The target was nucleoside 2-deoxyribosyltransferase from the Parcubacteria group.

Target sequence: MKIYLSYKFTGEKRTVLKTDLNAIIHTLEAADHTVFCAFQQEGLFQQHHYTAKQIIDSSLPHLRAADILLAYIKSNDKSEGMLLEIGYAYALKKPIYAAIRQGVATRYISTMANQVIRYKSLKQLQSQLSALSPLV

Starting minibinder: GDDDAELLSKLSPAQLRAFKPVMAREFQRFAAFVARARRTIPDPEELRAELREEFDNMEGRLDDAYDDIKAAQ

A model of the two together, with the target as the first chain:
């Protein structure tokens, strides 16, 4: 599958986020998926002084082309970027998978998702993602 | 824990049948807002604030609808 990986950037420690996202991307690619994740393009965005609107506009064509949106959720905090991506995916009728850390209350995000993956650790999530298959 | 799954599990089948269309309408309303707002709100900080407010307002309306359906039992 082509997978659009959504994540919370604001308020996260960059080294932890980088480690998490690299592990998730590696697992998905090892299972023969392709992954778009805007975090991997951060250097390009900074070098060319991209505005937030330019980052969104450069990313949304990848979401339109993806087979699914995968939301990586590890805390209760709202991320406006993730809400925009989920809302846009929902409008496109793009399948939404939500990987939600055990104990995290998302209120209605889990109900918007077509599939919810609960996990206790990143390693357990990787195990579940290695078996990920298309809904369609 | 995960309060979304627990909230829905507390509804009877008839209550869940009543709540599902409300959820679908609200999610579609949010999705339409997102599609419009990304094109019409050029300031990124304003866009973030409007997204947060719209999602919070949707949550509040869904909470109210859930409570009304639960109370009608």
């Amino acid at each position: 599958m082509k997978i659009y990986l959504s994540y919370k950037f604001t308020g996260e420690k960059r080294t932890v986020l980088k480690t998490d996202l690299n592990a998730i991307i590696h697992t998905l690619e090892a299972a023969d998926h392709t992954v778009f994740c805007a975090f991997q393009q951060e250097g390009l965005f900074q070098q060319h002084h991209y505005t937030a609107k330019q980052i969104i506009d450069s990313s949304l064509p990848h979401l339109r082309a993806a087979d699914i949106l995968l939301a990586y959720i590890k805390s209760n905090d709202k991320s406006e970027g993730m809400l925009l991506e989920i809302g846009y995916a929902y409008a496109l009728k793009k399948p939404i998978y939500a990987a939600i850390r055990q104990g995290v209350a998302t209120r209605y995000i889990s109900t918007m998702a077509n599939q919810v993956i609960r996990y206790k650790s990143l390693k357990q999530l990787q195990s579940q993602l290695s078996a990920l298959s298309p809904l369609v | 824990g995960d309060d979304d799954a627990e909230l829905l599990s507390k509804l009877s089948p008839a209550q869940l049948r009543a709540f599902k269309p409300v959820m679908a309408r609200e999610f579609q309303r949010f999705a339409a807002f997102v599609a419009r707002a990304r094109r019409t709100i050029p300031d990124p900080e304003e866009l973030r604030a409007e997204l947060r407010e719209e999602f919070d307002n949707m949550e509040g309306r869904l909470d109210d609808a859930y409570d009304d359906i639960k109370a009608a039992q």

All structures and outcomes below were computed, and none was measured in an experiment.

## Mutant 1: position 52

Swapping R to G at position 52 was predicted to lower binding. On binder helix 3, R52 had rested against the target's E80 and formed a salt bridge with it, whereas glycine only grazed target E80 and L83. Losing that side chain probably mattered in this background, and the starting design remained the running best.

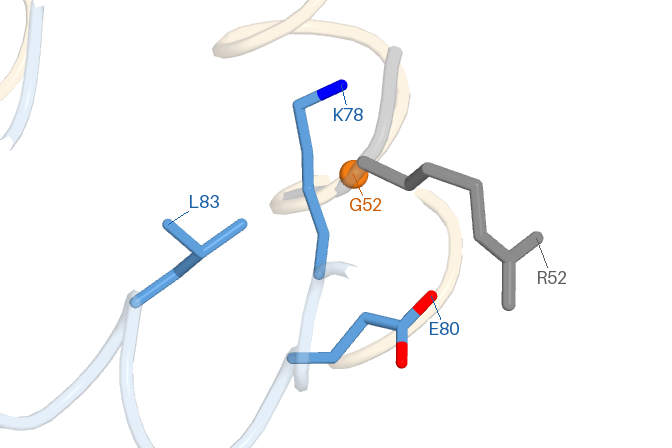
R to G at position 52 near target K78, E80 and L83, with the old side chain gray, the new one orange and target residues blue. Only one of the repeated predictions is pictured each time, with dashes for its possible hydrogen bonds; the text follows the consensus of the predictions, so the two can differ.

## Mutant 2: positions 31 and 44

Introduced together, A to K at position 31 and P to F at position 44 severely impaired predicted binding. Binder A31 had sat against target Y90 and A91, and binder P44 against target A52. The mutant could not be placed reliably on the target. Either larger side chain may have crowded the interface, and both were dropped.

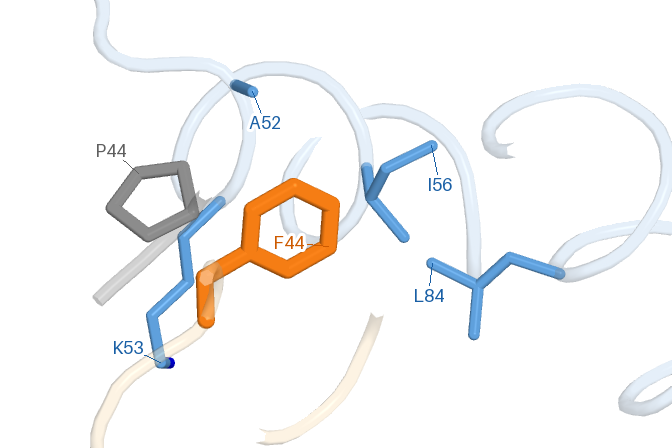
P to F at position 44, with target A52, K53, I56 and L84.

## Mutant 3: positions 51 and 56

For L to Y at position 51 with D to N at position 56, the predicted verdict was an impaired binder. The tyrosine kept leucine's contact with target L84 but lost the one with E80. The neutral asparagine made a hydrogen bond to target K78 where aspartate had made a salt bridge. Either loss could have been responsible, and neither swap was kept.

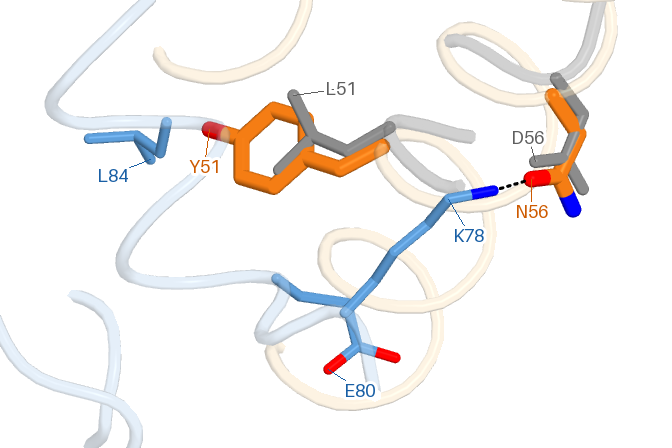
L to Y at position 51 and D to N at position 56, with target K78, E80 and L84.

## Mutant 4: position 38

Swapping R to Y at position 38 was predicted to raise binding. The arginine, on binder helix 2, had paired with target D57 and touched L60 and Y88. Tyrosine instead lay against target K53, I56, D57 and L60 and hydrogen-bonded to D57. A ring with a polar tip seemed to suit this partly greasy, partly charged patch. Elsewhere, binder L7 gained contact with target Y108, and binder F30 lost target L83. This became the running best.

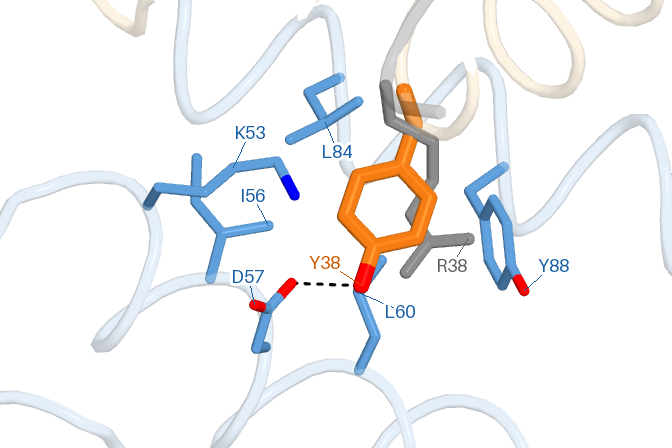
R to Y at position 38, with target K53, I56, D57, L60 and Y88.

## Mutant 5: positions 27 and 59

In the running best, F to M at position 27 plus E to Y at position 59 sharply impaired predicted binding. Binder F27 had nestled among target Y90, Y108, T111 and M112, while binder E59 had paired with target K78 and touched Y108. No trustworthy bound structure emerged, so the lost ring and the lost charge were only suspects. Both swaps were discarded.

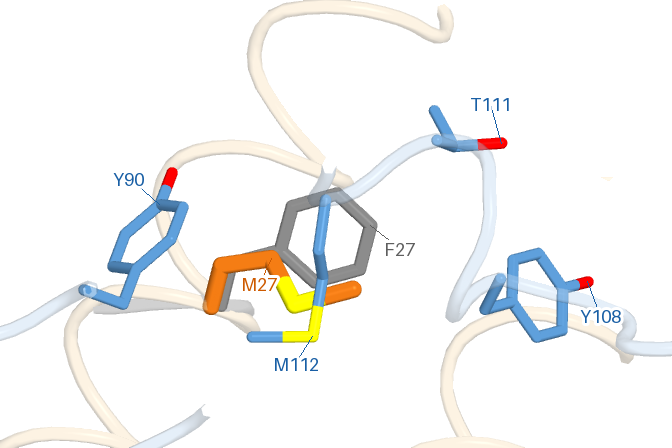
F to M at position 27, overlaid on the earlier design's pose, with target Y90, Y108, T111 and M112.

## Mutant 6: positions 31, 48, 56 and 62

This mutant combined A to K at position 31, R to H at position 48, D to W at position 56 and L to W at position 62. The computed verdict was a greatly impaired binder, and it was dropped. The original residues had met target Y90 and A91, E80, K78, and Y108, respectively, but the new contacts could not be modelled with confidence. Mutant 2 had also carried binder K31, which cast suspicion on the lysine without isolating it.

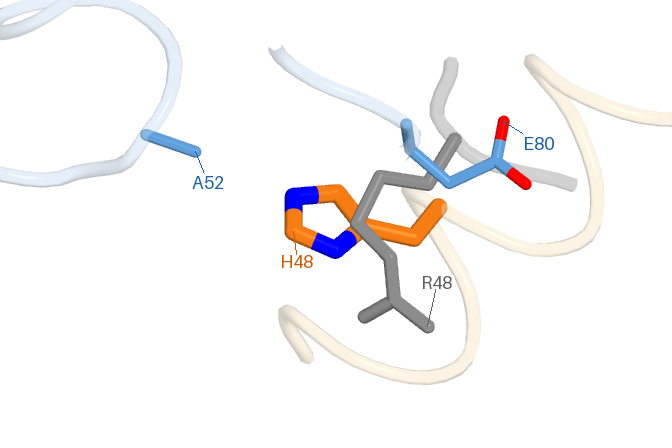
R to H at position 48, with target A52 and E80.

## Mutant 7: position 52

Introducing R to G at position 52, now alongside binder Y38, was predicted to lower binding. The salt bridge to target E80 vanished again, and binder F55 and E59 also lost their contacts with target K78. The arginine may have steadied its neighbours in this design, and it stayed.

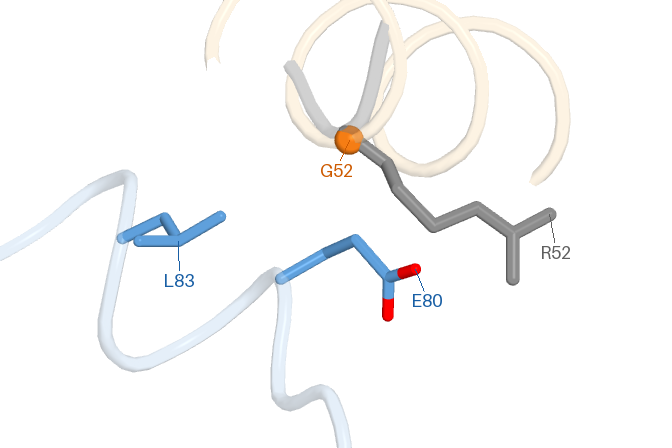
R to G at position 52, with target E80 and L83.

## Mutant 8: positions 2, 23, 28 and 56

Together, D to Y at position 2, M to T at position 23, Q to Y at position 28 and D to E at position 56 strongly impaired predicted binding. Binder Y2 gave up a salt bridge to target R118, although binder D3 picked one up. Binder T23 lost target T111, and position 28 still only brushed target Y90. Despite keeping its charge, binder E56 lost the bridge to target K78, suggesting that length mattered there. Binder P44 also left target A52. No single cause could be assigned, and nothing was kept.

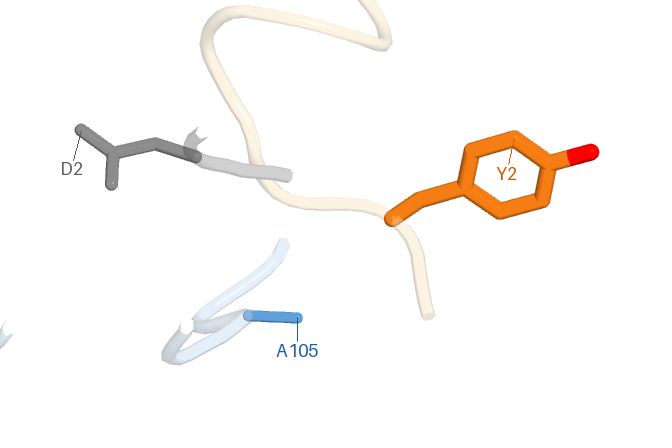
D to Y at position 2 near target A105, with the old binder overlaid on the new pose.

## Mutant 9: position 27

For F to L at position 27, the predicted verdict was a weaker binder. Leucine still reached target Y90, T111 and M112, but not Y108. Binder M23 picked up that residue, while binder F30 lost target G87. The larger, flat phenylalanine probably filled this tyrosine-lined site better, and it was retained.

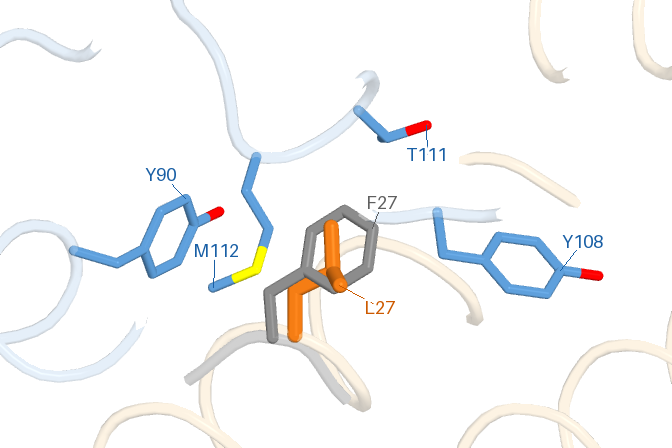
F to L at position 27, with target Y90, Y108, T111 and M112.

## Mutant 10: positions 35 and 48

Swapping A to V at position 35 and R to L at position 48 was predicted to raise binding. On helix 2, valine settled against target Y88, which alanine had hardly reached. On helix 3, leucine kept arginine's contact with target E80. Binder R52 also came up against the like-charged target K78. Better hydrophobic packing was a plausible explanation, though neither swap was tested alone. This became the running best.

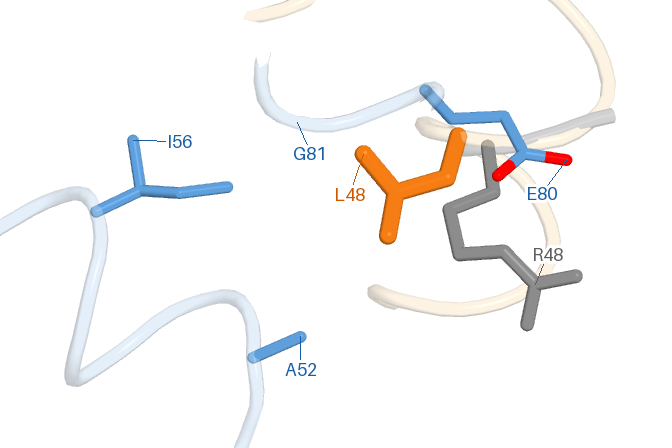
R to L at position 48, with target A52, I56, E80 and G81.

## Mutant 11: positions 3 and 5

When introduced into helix 1, D to V at position 3 and A to E at position 5 had essentially no effect on predicted binding. Binder V3 traded a salt bridge with target R118 for contact with A105, and binder E5 took over the bridge. Binder D4 stopped leaning on target Y108. Gains and losses may have cancelled, and the running best stood.

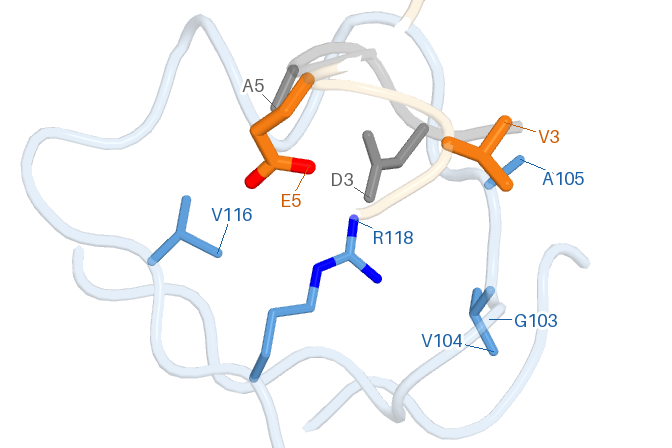
D to V at position 3 and A to E at position 5, with target G103, A105 and R118.

## Mutant 12: positions 28, 41, 42 and 47

This mutant carried Q to R at position 28, I to F at position 41, P to E at position 42 and L to R at position 47. The modelled verdict was an impaired binder, and it was dropped. In the binder's loop, F41 gained packing against target K53 and I56. Positions 42 and 47 lost faint contacts with target K53, position 28 still skimmed target Y90, and binder R52 eased away from target K78. These contacts did not clearly explain the decline.

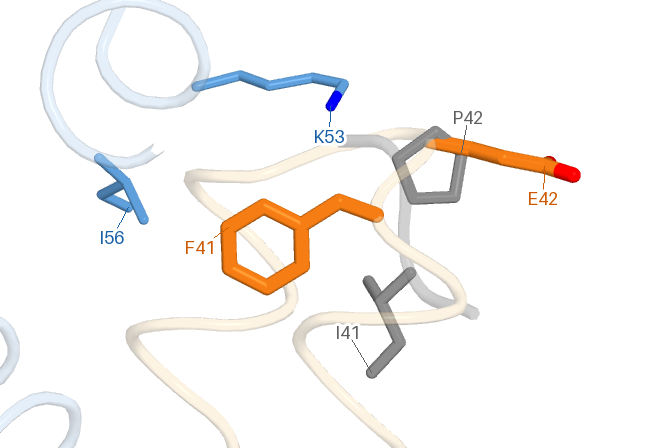
I to F at position 41 and P to E at position 42, with target K53 and I56.

## Mutant 13: position 46

Swapping E to R at position 46 was predicted to leave binding intact. Neither side chain at this helix 3 position engaged the target consistently, which probably explained why the charge reversal was tolerated. Binder Y38 lost contact with target K53, and the swap was not carried forward.

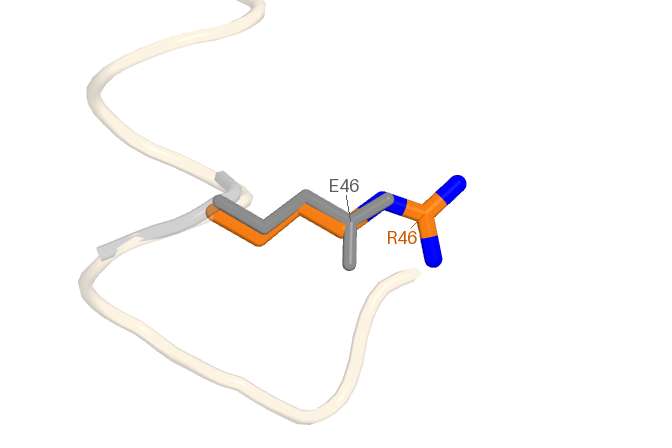
E to R at position 46, with no target residue close enough to draw.

## Mutant 14: positions 31 and 52

In the running best, A to G at position 31 plus R to G at position 52 had little effect on predicted binding. Binder G31 gave up packing against target Y90 and A91. Binder G52 lost the salt bridge to target E80 and a hydrogen bond to the backbone of target K78. However, the arginine had by now sat near that lysine's positive charge, so relieved repulsion may have offset the losses. Neither swap was kept.

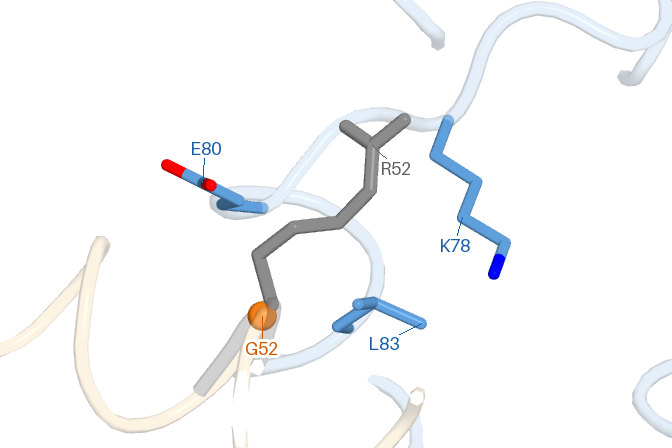
R to G at position 52, with target K78, E80 and L83.

## Mutant 15: positions 3, 28, 44 and 51

For D to V at position 3, Q to E at position 28, P to A at position 44 and L to V at position 51, the predicted verdict was an improved binder. Binder V3 again exchanged target R118 for A105, binder E28 only grazed target Y90 and K93, and binder A44 kept proline's contacts with target A52 and K53. Binder V51 reached target L83 as well as L84, and binder L48 gained target L84. Some contacts were lost between binder D4 and target Y108, and between binder E59 and target R107. Closer packing around the target's leucines may have helped, but no swap was isolated. All four entered the running best.

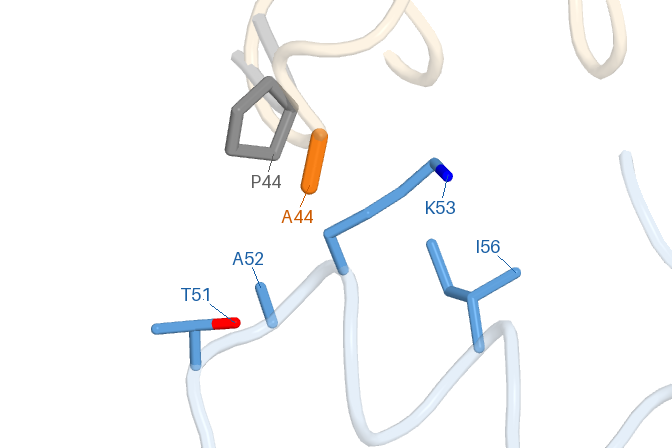
P to A at position 44, with target T51, A52, K53 and I56.

## Mutant 16: position 31

Introducing A to G at position 31 was predicted to leave binding about the same. Alanine had rested on target Y90 and A91, while glycine merely brushed G87 and A91. The methyl group apparently contributed little, and the running best was unchanged.

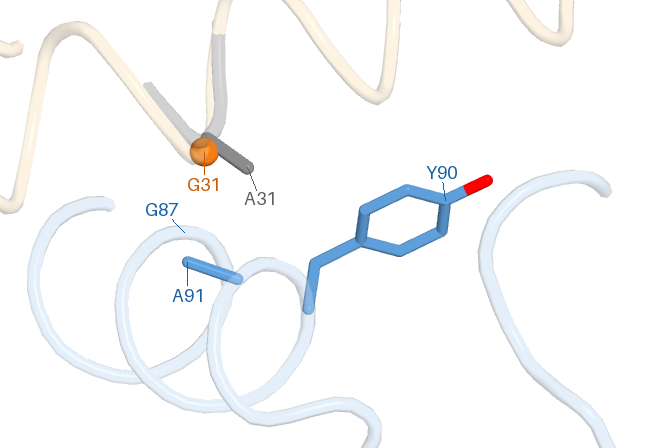
A to G at position 31, with target G87, Y90 and A91.

## The overall best and its lessons

Mutant 15 was the best design, with far better predicted binding than the start and a confidently modelled interface. Its new residues were V3, E28, V35, Y38, A44, L48 and V51.

Final sequence: GDVDAELLSKLSPAQLRAFKPVMAREFERFAAFVVRAYRTIPDAEELLAEVREEFDNMEGRLDDAYDDIKAAQ

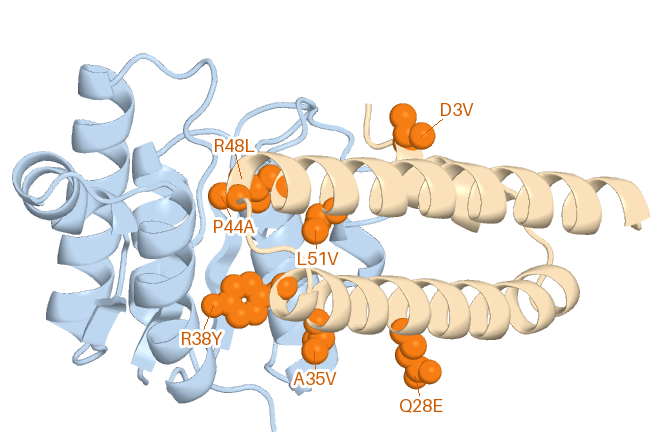
The final complex, with the target pale blue, the binder pale orange and side chains that differ from the start as orange spheres.

The predictions favored two aromatics on binder helix 2: F27 among target Y90, Y108, T111 and M112, and Y38 against target I56 and L60 with a hydrogen bond to D57. In the best model, binder F30, V34, V35, L48, V51 and F55 formed a hydrophobic face over target L83, L84, G87 and Y88. Acidic binder residues met the target's positive charges: D2 with R118, D56 and E59 with K78, and E59 and D63 with R107.

The predictions disfavored shrinking binder F27 to leucine, and disfavored glycine at position 52 except where the arginine had crowded target K78. Lysine at binder position 31, phenylalanine at 44, tyrosine at 51 and replacements for D56 or E59 also looked worth avoiding, although each was tried only alongside other swaps.